The target is a bacterial putative Se/S carrier protein-like domain-containing protein.

Target sequence: MSEYGIVLFDTTQAAIKAEKALDQAGIKTKLIPVPRHISANCGISLRFDVTLIAVVESELAAKGVPVSAVLPLEQT

Starting binder sequence: KKKKFKKNFKSIDEMLEVYRELRKEAAEILKKQGYDKLVKNLEDEGEEIEENPDPEIIKIMIDFLDAILNEQ

Here is the predicted structure of the unmutated complex.
Amino acid sequence: MSEYGIVLFDTTQAAIKAEKALDQAGIKTKLIPVPRHISANCGISLRFDVTLIAVVESELAAKGVPVSAVLPLEQT
Amino acid sequence: KKKKFKKNFKSIDEMLEVYRELRKEAAEILKKQGYDKLVKNLEDEGEEIEENPDPEIIKIMIDFLDAILNEQ
């Protein structure tokens, strides 16, 4: 299991809003390009500590930020 | 929504120059909109890209930044 989780988005604006929302919640994130082995409608993703998946999902849902997926980064 | 950016780069240095300009312009817009932490994250990502440039990553970031400039 990797050390990171990732949030995928359908639009750049959703990714930006998510970064702001998680920062307000005190969750450390980093904007990264979507890894090559993952398919997404937007080429930008948010990386975070994999143990926080449930928290990230809850915060983004509470703030109304649309996401395509929230999942652990699997090694391939 | 694809936005136009230069696809014919002569070198990775040219790609970095375009990336730097787009990052600067996008940061101005985001800062005025109150996204100060996102601006700092983009600066940090920029430093990593400068230290270990990867053309594929730079193209993705250019597309990301171009979208910010064109979508509001």

All structures and binding effects described here are predicted by computation, not measured in a laboratory.

What does E56T/F64E do to the starting binder?

Prediction: The pair is expected to reduce affinity and is dropped. Both replacements lie in helix 3, one removing a negative charge and the other putting one in place of an aromatic ring. Neither design has a reliable placement on the target, so contacts cannot explain the difference.

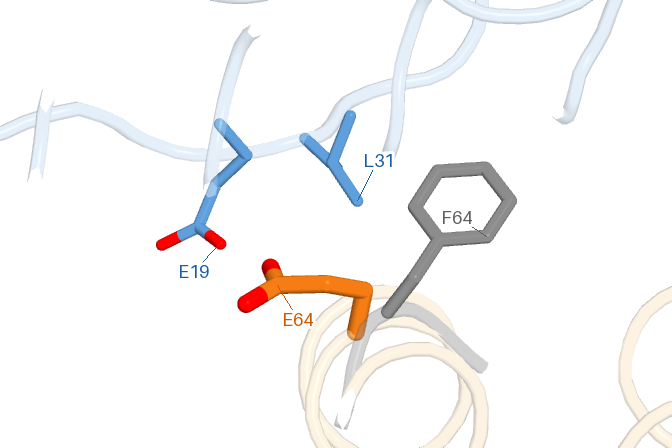
F64E near target E19 and L31, with the old binder laid onto the new pose, the old side chain gray, the new one orange and target residues blue. Here and below, any dashes link polar atoms that lie close in one sampled model; only those that persist from model to model count as bonds in the text.

What follows from K37S, in binder helix 2?

Prediction: It is predicted to strengthen binding greatly and becomes the best design so far. The binder now settles into a defined position, with S37 hydrogen bonding to target E19 and D23. Lysine might seem the natural partner for two acids, so the likely explanation is that this spot suits a small side chain.

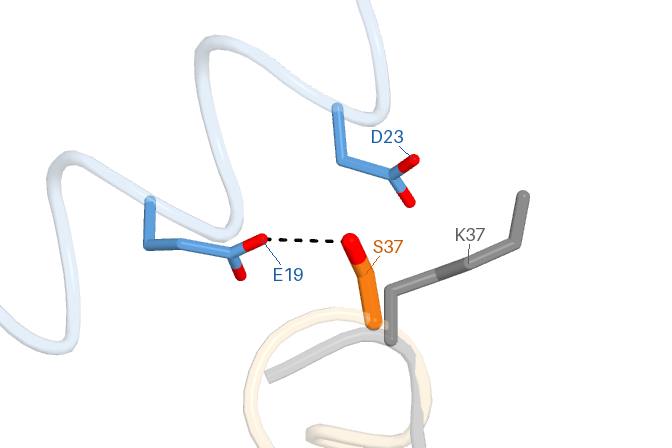
K37S beside target E19 and D23.

How does L38N/I68N fare?

Prediction: It comes out far behind. Binder L38, in helix 2, had rested against target I16, E19 and L31, and binder I68, in helix 3, against I16. With two polar asparagines, the binder has no dependable placement, probably because it loses nonpolar cover around target I16.

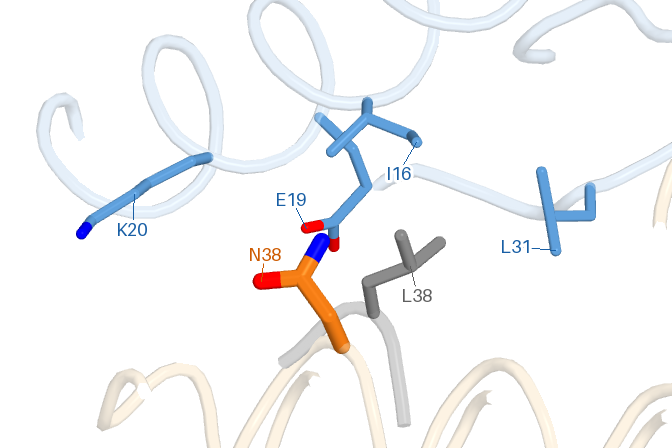
L38N laid onto the earlier pose, with target I16, E19, K20 and L31.

What is the effect of A67E, in helix 3?

Prediction: Expected affinity is about the same, and A67 stays. Alanine and glutamate both lie against target T12, and the added charge finds no partner. Elsewhere, contact with target L31 shifts from binder L38 and N41 to M61 and F64, while binder E45 loses its salt bridge to target K30.

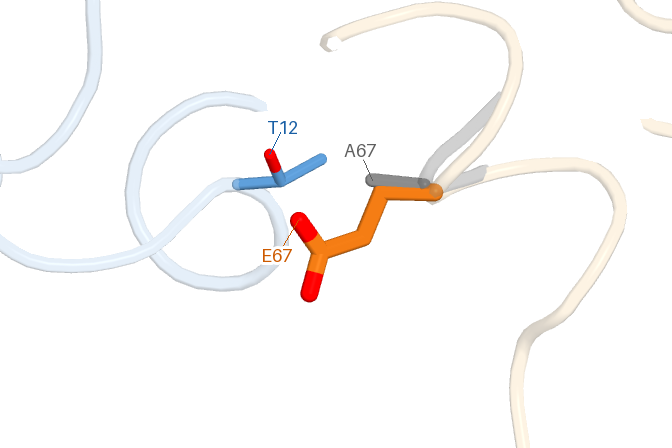
A67E next to target T12.

What happens with Y35H/E71L?

Prediction: The pair is computed to be favorable, and both replacements join K37S. In a binder loop, H35 keeps the tyrosine's contacts with target I16 and K20. In helix 3, L71 leans on target Q13, where glutamate had made a hydrogen bond. A smaller ring or a less charged helix end may help, but their effects are not separated. Binder M61 also takes over from L38 against target L31, and the bridge from binder E45 to target K30 is lost.

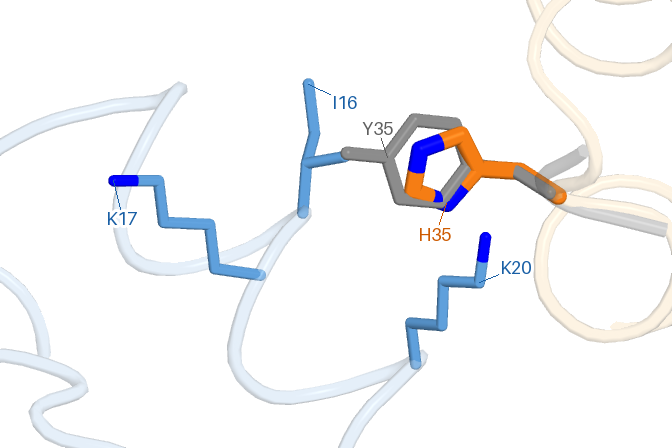
Y35H with target I16, K17 and K20.

How does I60T, in helix 3, compare?

Prediction: It comes out level with the best design so far and is not kept. Isoleucine touched target P33 and G43, whereas the smaller, more polar threonine reaches only G43. That proline contact appears dispensable here.

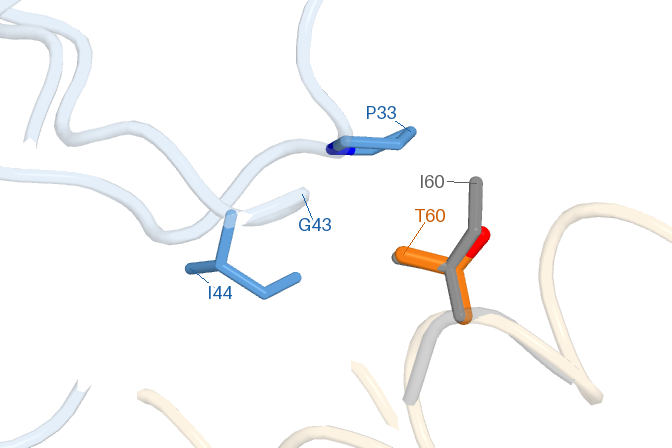
I60T near target P33, G43 and I44.

What does N41K/L42I do in helix 2?

Prediction: Computed binding hardly changes, so neither is adopted. Binder N41 hydrogen bonded to target E19 and T29; lysine lies along both and forms a salt bridge with E19, apparently an even trade. Either side chain at binder position 42 only grazes target L31.

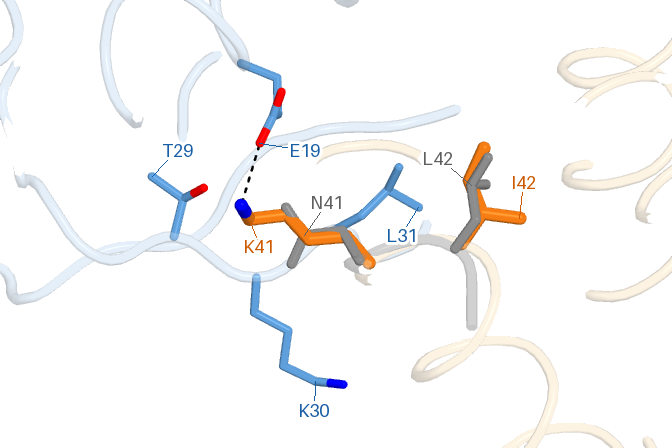
N41K/L42I with target E19, T29, K30 and L31.

What about N41K alone?

Prediction: It too is computed to be neutral, and N41 stays. The same salt bridge to target E19 replaces the same hydrogen bonds, which suggests that L42I contributed little to the previous variant.

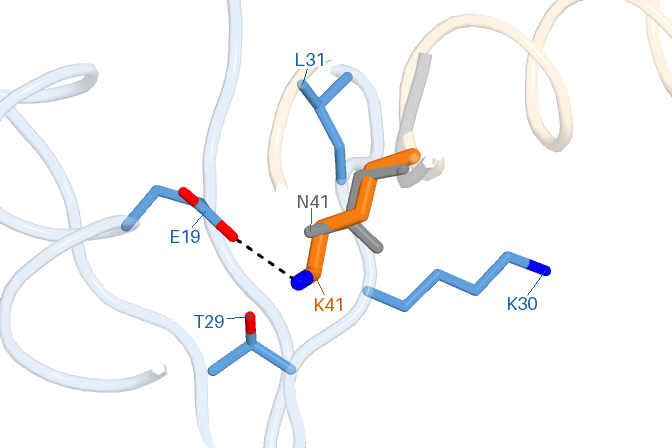
N41K with target E19, T29, K30 and L31.

How does I57L/M61F, in helix 3, fare?

Prediction: Affinity is expected to hold steady, and the pair is set aside. Binder L57 preserves the contact with target P33, while F61 reaches target I44 as well as the L31 that methionine touched. Binder L38, N41 and I60 also gain contacts, so a busier interface need not mean stronger predicted binding.

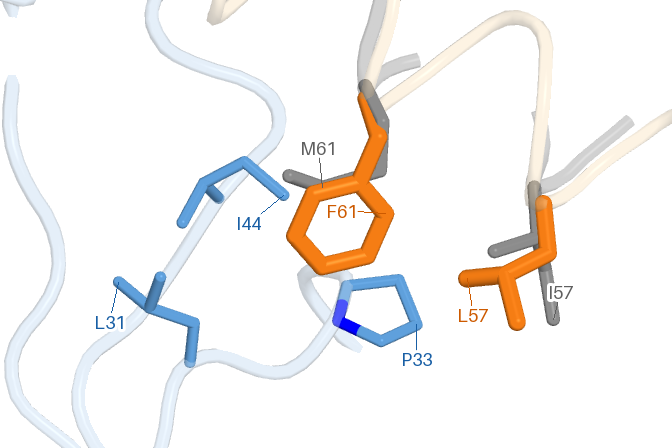
I57L/M61F near target L31, P33 and I44.

What follows from S37G/I57F?

Prediction: The variant roughly ties in the prediction and is not carried forward. Glycine gives up serine's hydrogen bond to target E19 and most of its contact with D23, while binder F57 touches target I32 in addition to P33. The changes may offset each other, or smallness may matter more than hydrogen bonding at binder position 37.

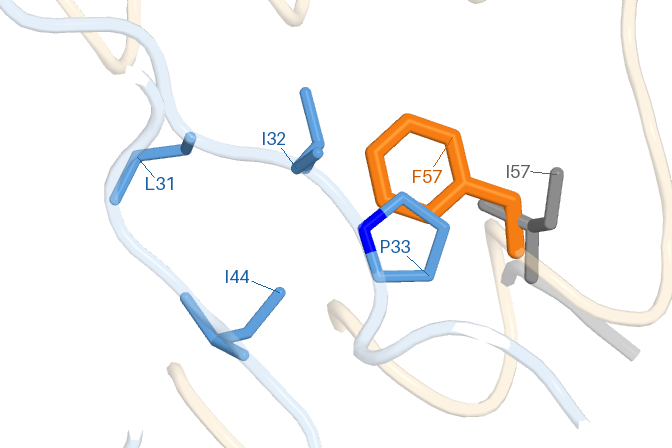
I57F with target L31, I32, P33 and I44.

What is the effect of E45D/L71E?

Prediction: It is predicted to weaken binding sharply, leaving no clear binding arrangement. Binder E45, in helix 2, had only brushed target K30, L31 and P33, while binder L71 rested on target Q13. Restoring a charge at position 71 may be costly, and aspartate is also a poorer helix former than glutamate.

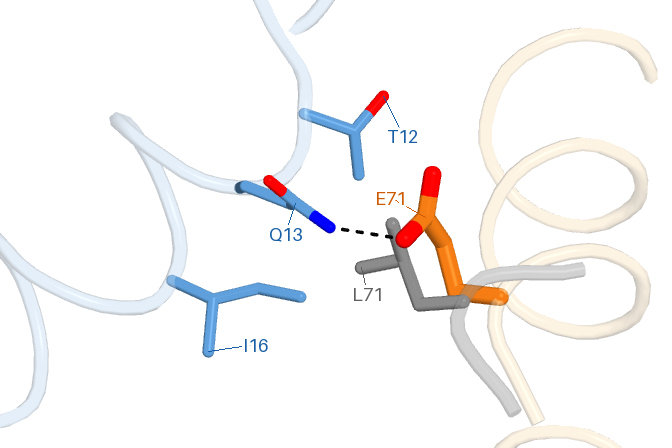
L71E near target T12, Q13 and I16.

What happens with N41R/L71E?

Prediction: This pair is computed to be strongly unfavorable, and the binder's position becomes uncertain. A bulky arginine replaces the asparagine that bonded to target E19 and T29, and the leucine against target Q13 is again removed. Since lysine was tolerated at binder position 41, suspicion falls on L71E, though it is not tested alone.

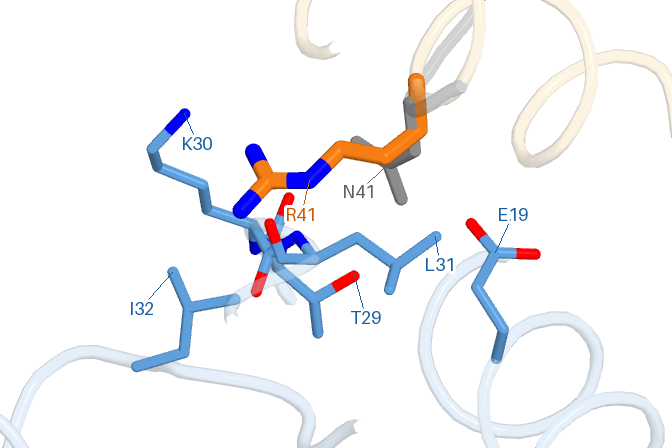
N41R laid onto the earlier pose, with target E19, T29, K30, L31 and I32.

How does F64W/L71N compare?

Prediction: It falls far behind the best design so far, with no trustworthy modelled placement. Binder F64 had nestled among target T12, L31 and I44, a space that may be too tight for tryptophan. Asparagine also puts a polar group where binder L71 met target Q13, so either replacement could be responsible.

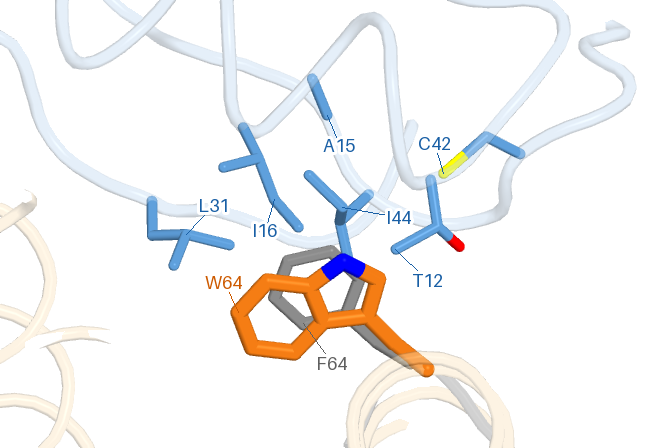
F64W laid onto the earlier pose, with target T12, A15, I16, L31, C42 and I44.

What does L38F/E48W do in helix 2?

Prediction: It is expected to reduce affinity greatly. Binder F38 keeps leucine's contacts with target I16 and E19 and adds L31, but W48 scarcely reaches target K30, with which glutamate formed a salt bridge. Losing that charge pair is a plausible cause, as is crowding by the larger ring at position 38.

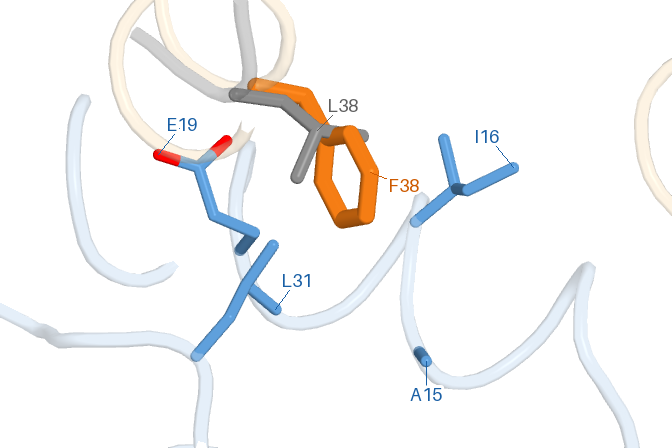
L38F among target A15, I16, E19 and L31.

What follows from H35M/F64N?

Prediction: Modelled binding weakens severely, and no well-defined complex emerges. Methionine replaces the ring that lay against target I16 and K20, and asparagine replaces the one against target T12, L31 and I44. A small polar group seems especially ill suited to that second, largely nonpolar patch, although H35M may contribute.

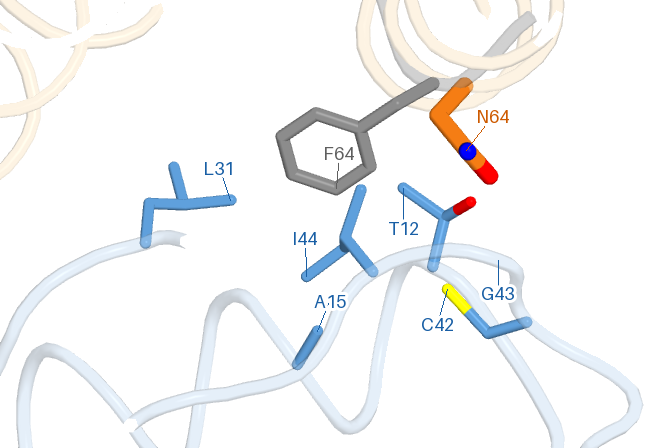
F64N laid onto the earlier pose, with target T12, A15, L31, C42, G43 and I44.

How does L38Q/A67G fare?

Prediction: The variant is computed to be highly unfavorable and cannot be placed reliably. Binder L38 had covered target I16 and E19, and binder A67 had touched target T12. Glutamine brings polarity to a hydrophobic contact, while glycine removes a methyl group and may loosen helix 3.

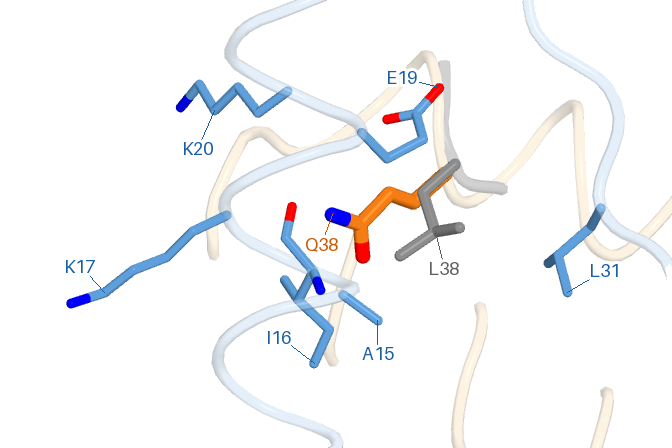
L38Q laid onto the earlier pose, with target A15, I16, K17, E19, K20 and L31.

What is the effect of L42I/E45K?

Prediction: It is expected to enhance affinity, and both replacements are kept. Two marginal helix 2 positions now engage target L31: I42 presses against it, while K45 lies along it and hydrogen bonds to its backbone. These gains apparently outweigh having binder K45 near the like charge of target K30. Binder L38 also regains target L31 as M61 leaves it, binder N41 bonds to the backbone of target T29, and binder I60 reaches target I44. The earlier neutrality of L42I hints at a role for K45, but the two may act together.

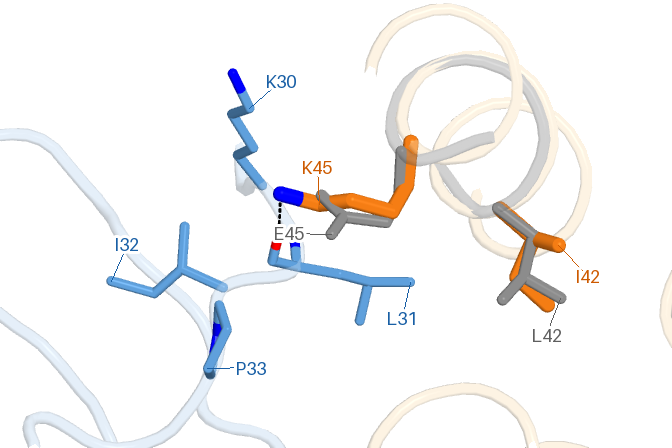
L42I/E45K beside target K30, L31, I32 and P33.

What happens with A27I/N41K?

Prediction: It comes out far behind, without a settled position on the target. Binder N41 had bonded to target E19 and T29 and touched L31. Lysine was tolerated here before, but it would now sit one turn from binder K45 and near target K30, possibly concentrating too much positive charge. Alternatively, enlarging A27, a helix 1 residue with no lasting target contact, may disturb the binder's own fold.

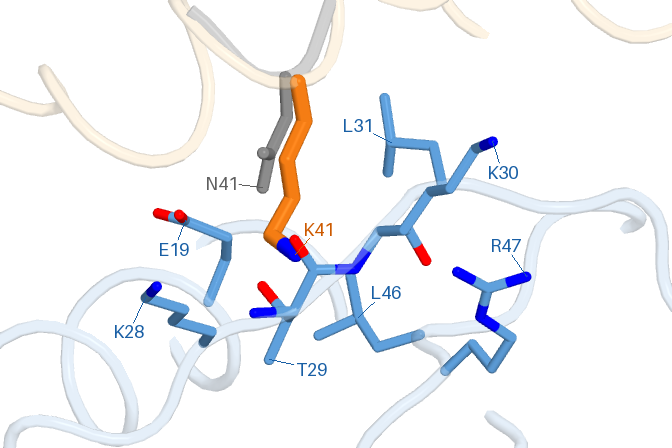
N41K laid onto the earlier pose, with target residues including E19, T29, K30 and L31.

What does I57H do in helix 3?

Prediction: It is predicted to weaken binding greatly, and the arrangement of the complex becomes doubtful. Binder I57 only skimmed target P33, so its contacts do not explain the loss. Leucine and phenylalanine were tolerated in earlier pairs, suggesting that the position needs a hydrophobic side chain, perhaps to support the binder's fold.

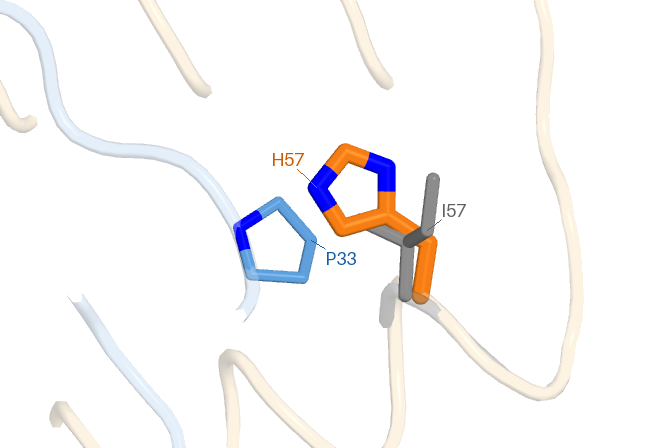
I57H laid onto the earlier pose, beside target P33.

The best design overall carries Y35H/K37S/L42I/E45K/E71L. It has a confidently modelled interface and comes out far ahead of the start in the prediction.

Final binder sequence: KKKKFKKNFKSIDEMLEVYRELRKEAAEILKKQGHDSLVKNIEDKGEEIEENPDPEIIKIMIDFLDAILNLQ

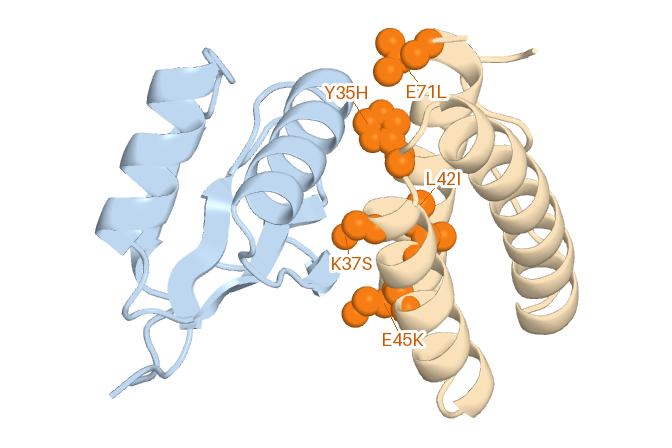
The final complex, with the target pale blue, the binder pale orange and side chains that differ from the start as orange spheres.

For this target, the predictions favor a hydrophobic center on binder helices 2 and 3. Binder L38, I42 and F64 cover target I16, L31 and I44, supported by I60 and M61. Nonpolar side chains are also favored at binder position 57, near target P33, and position 71, against target Q13, while binder H35 lays a ring against target I16 and K20.

Around that center, they favor a small residue at binder position 37 facing target E19 and D23, a hydrogen-bonding asparagine at 41 for target E19 and T29, and an acid at 48 for target K30. Binder K45, alongside I42, supplies the reach to bond with the backbone of target L31.

The predictions argue against polar or bulkier replacements at binder positions 38 and 64, polar ones at 57 and 71, and lysine at 37. Lysine at 41 may also be a liability once 45 is positive. Only the warnings at 37 and 57 rest on single replacements; the others are inferred from pairs.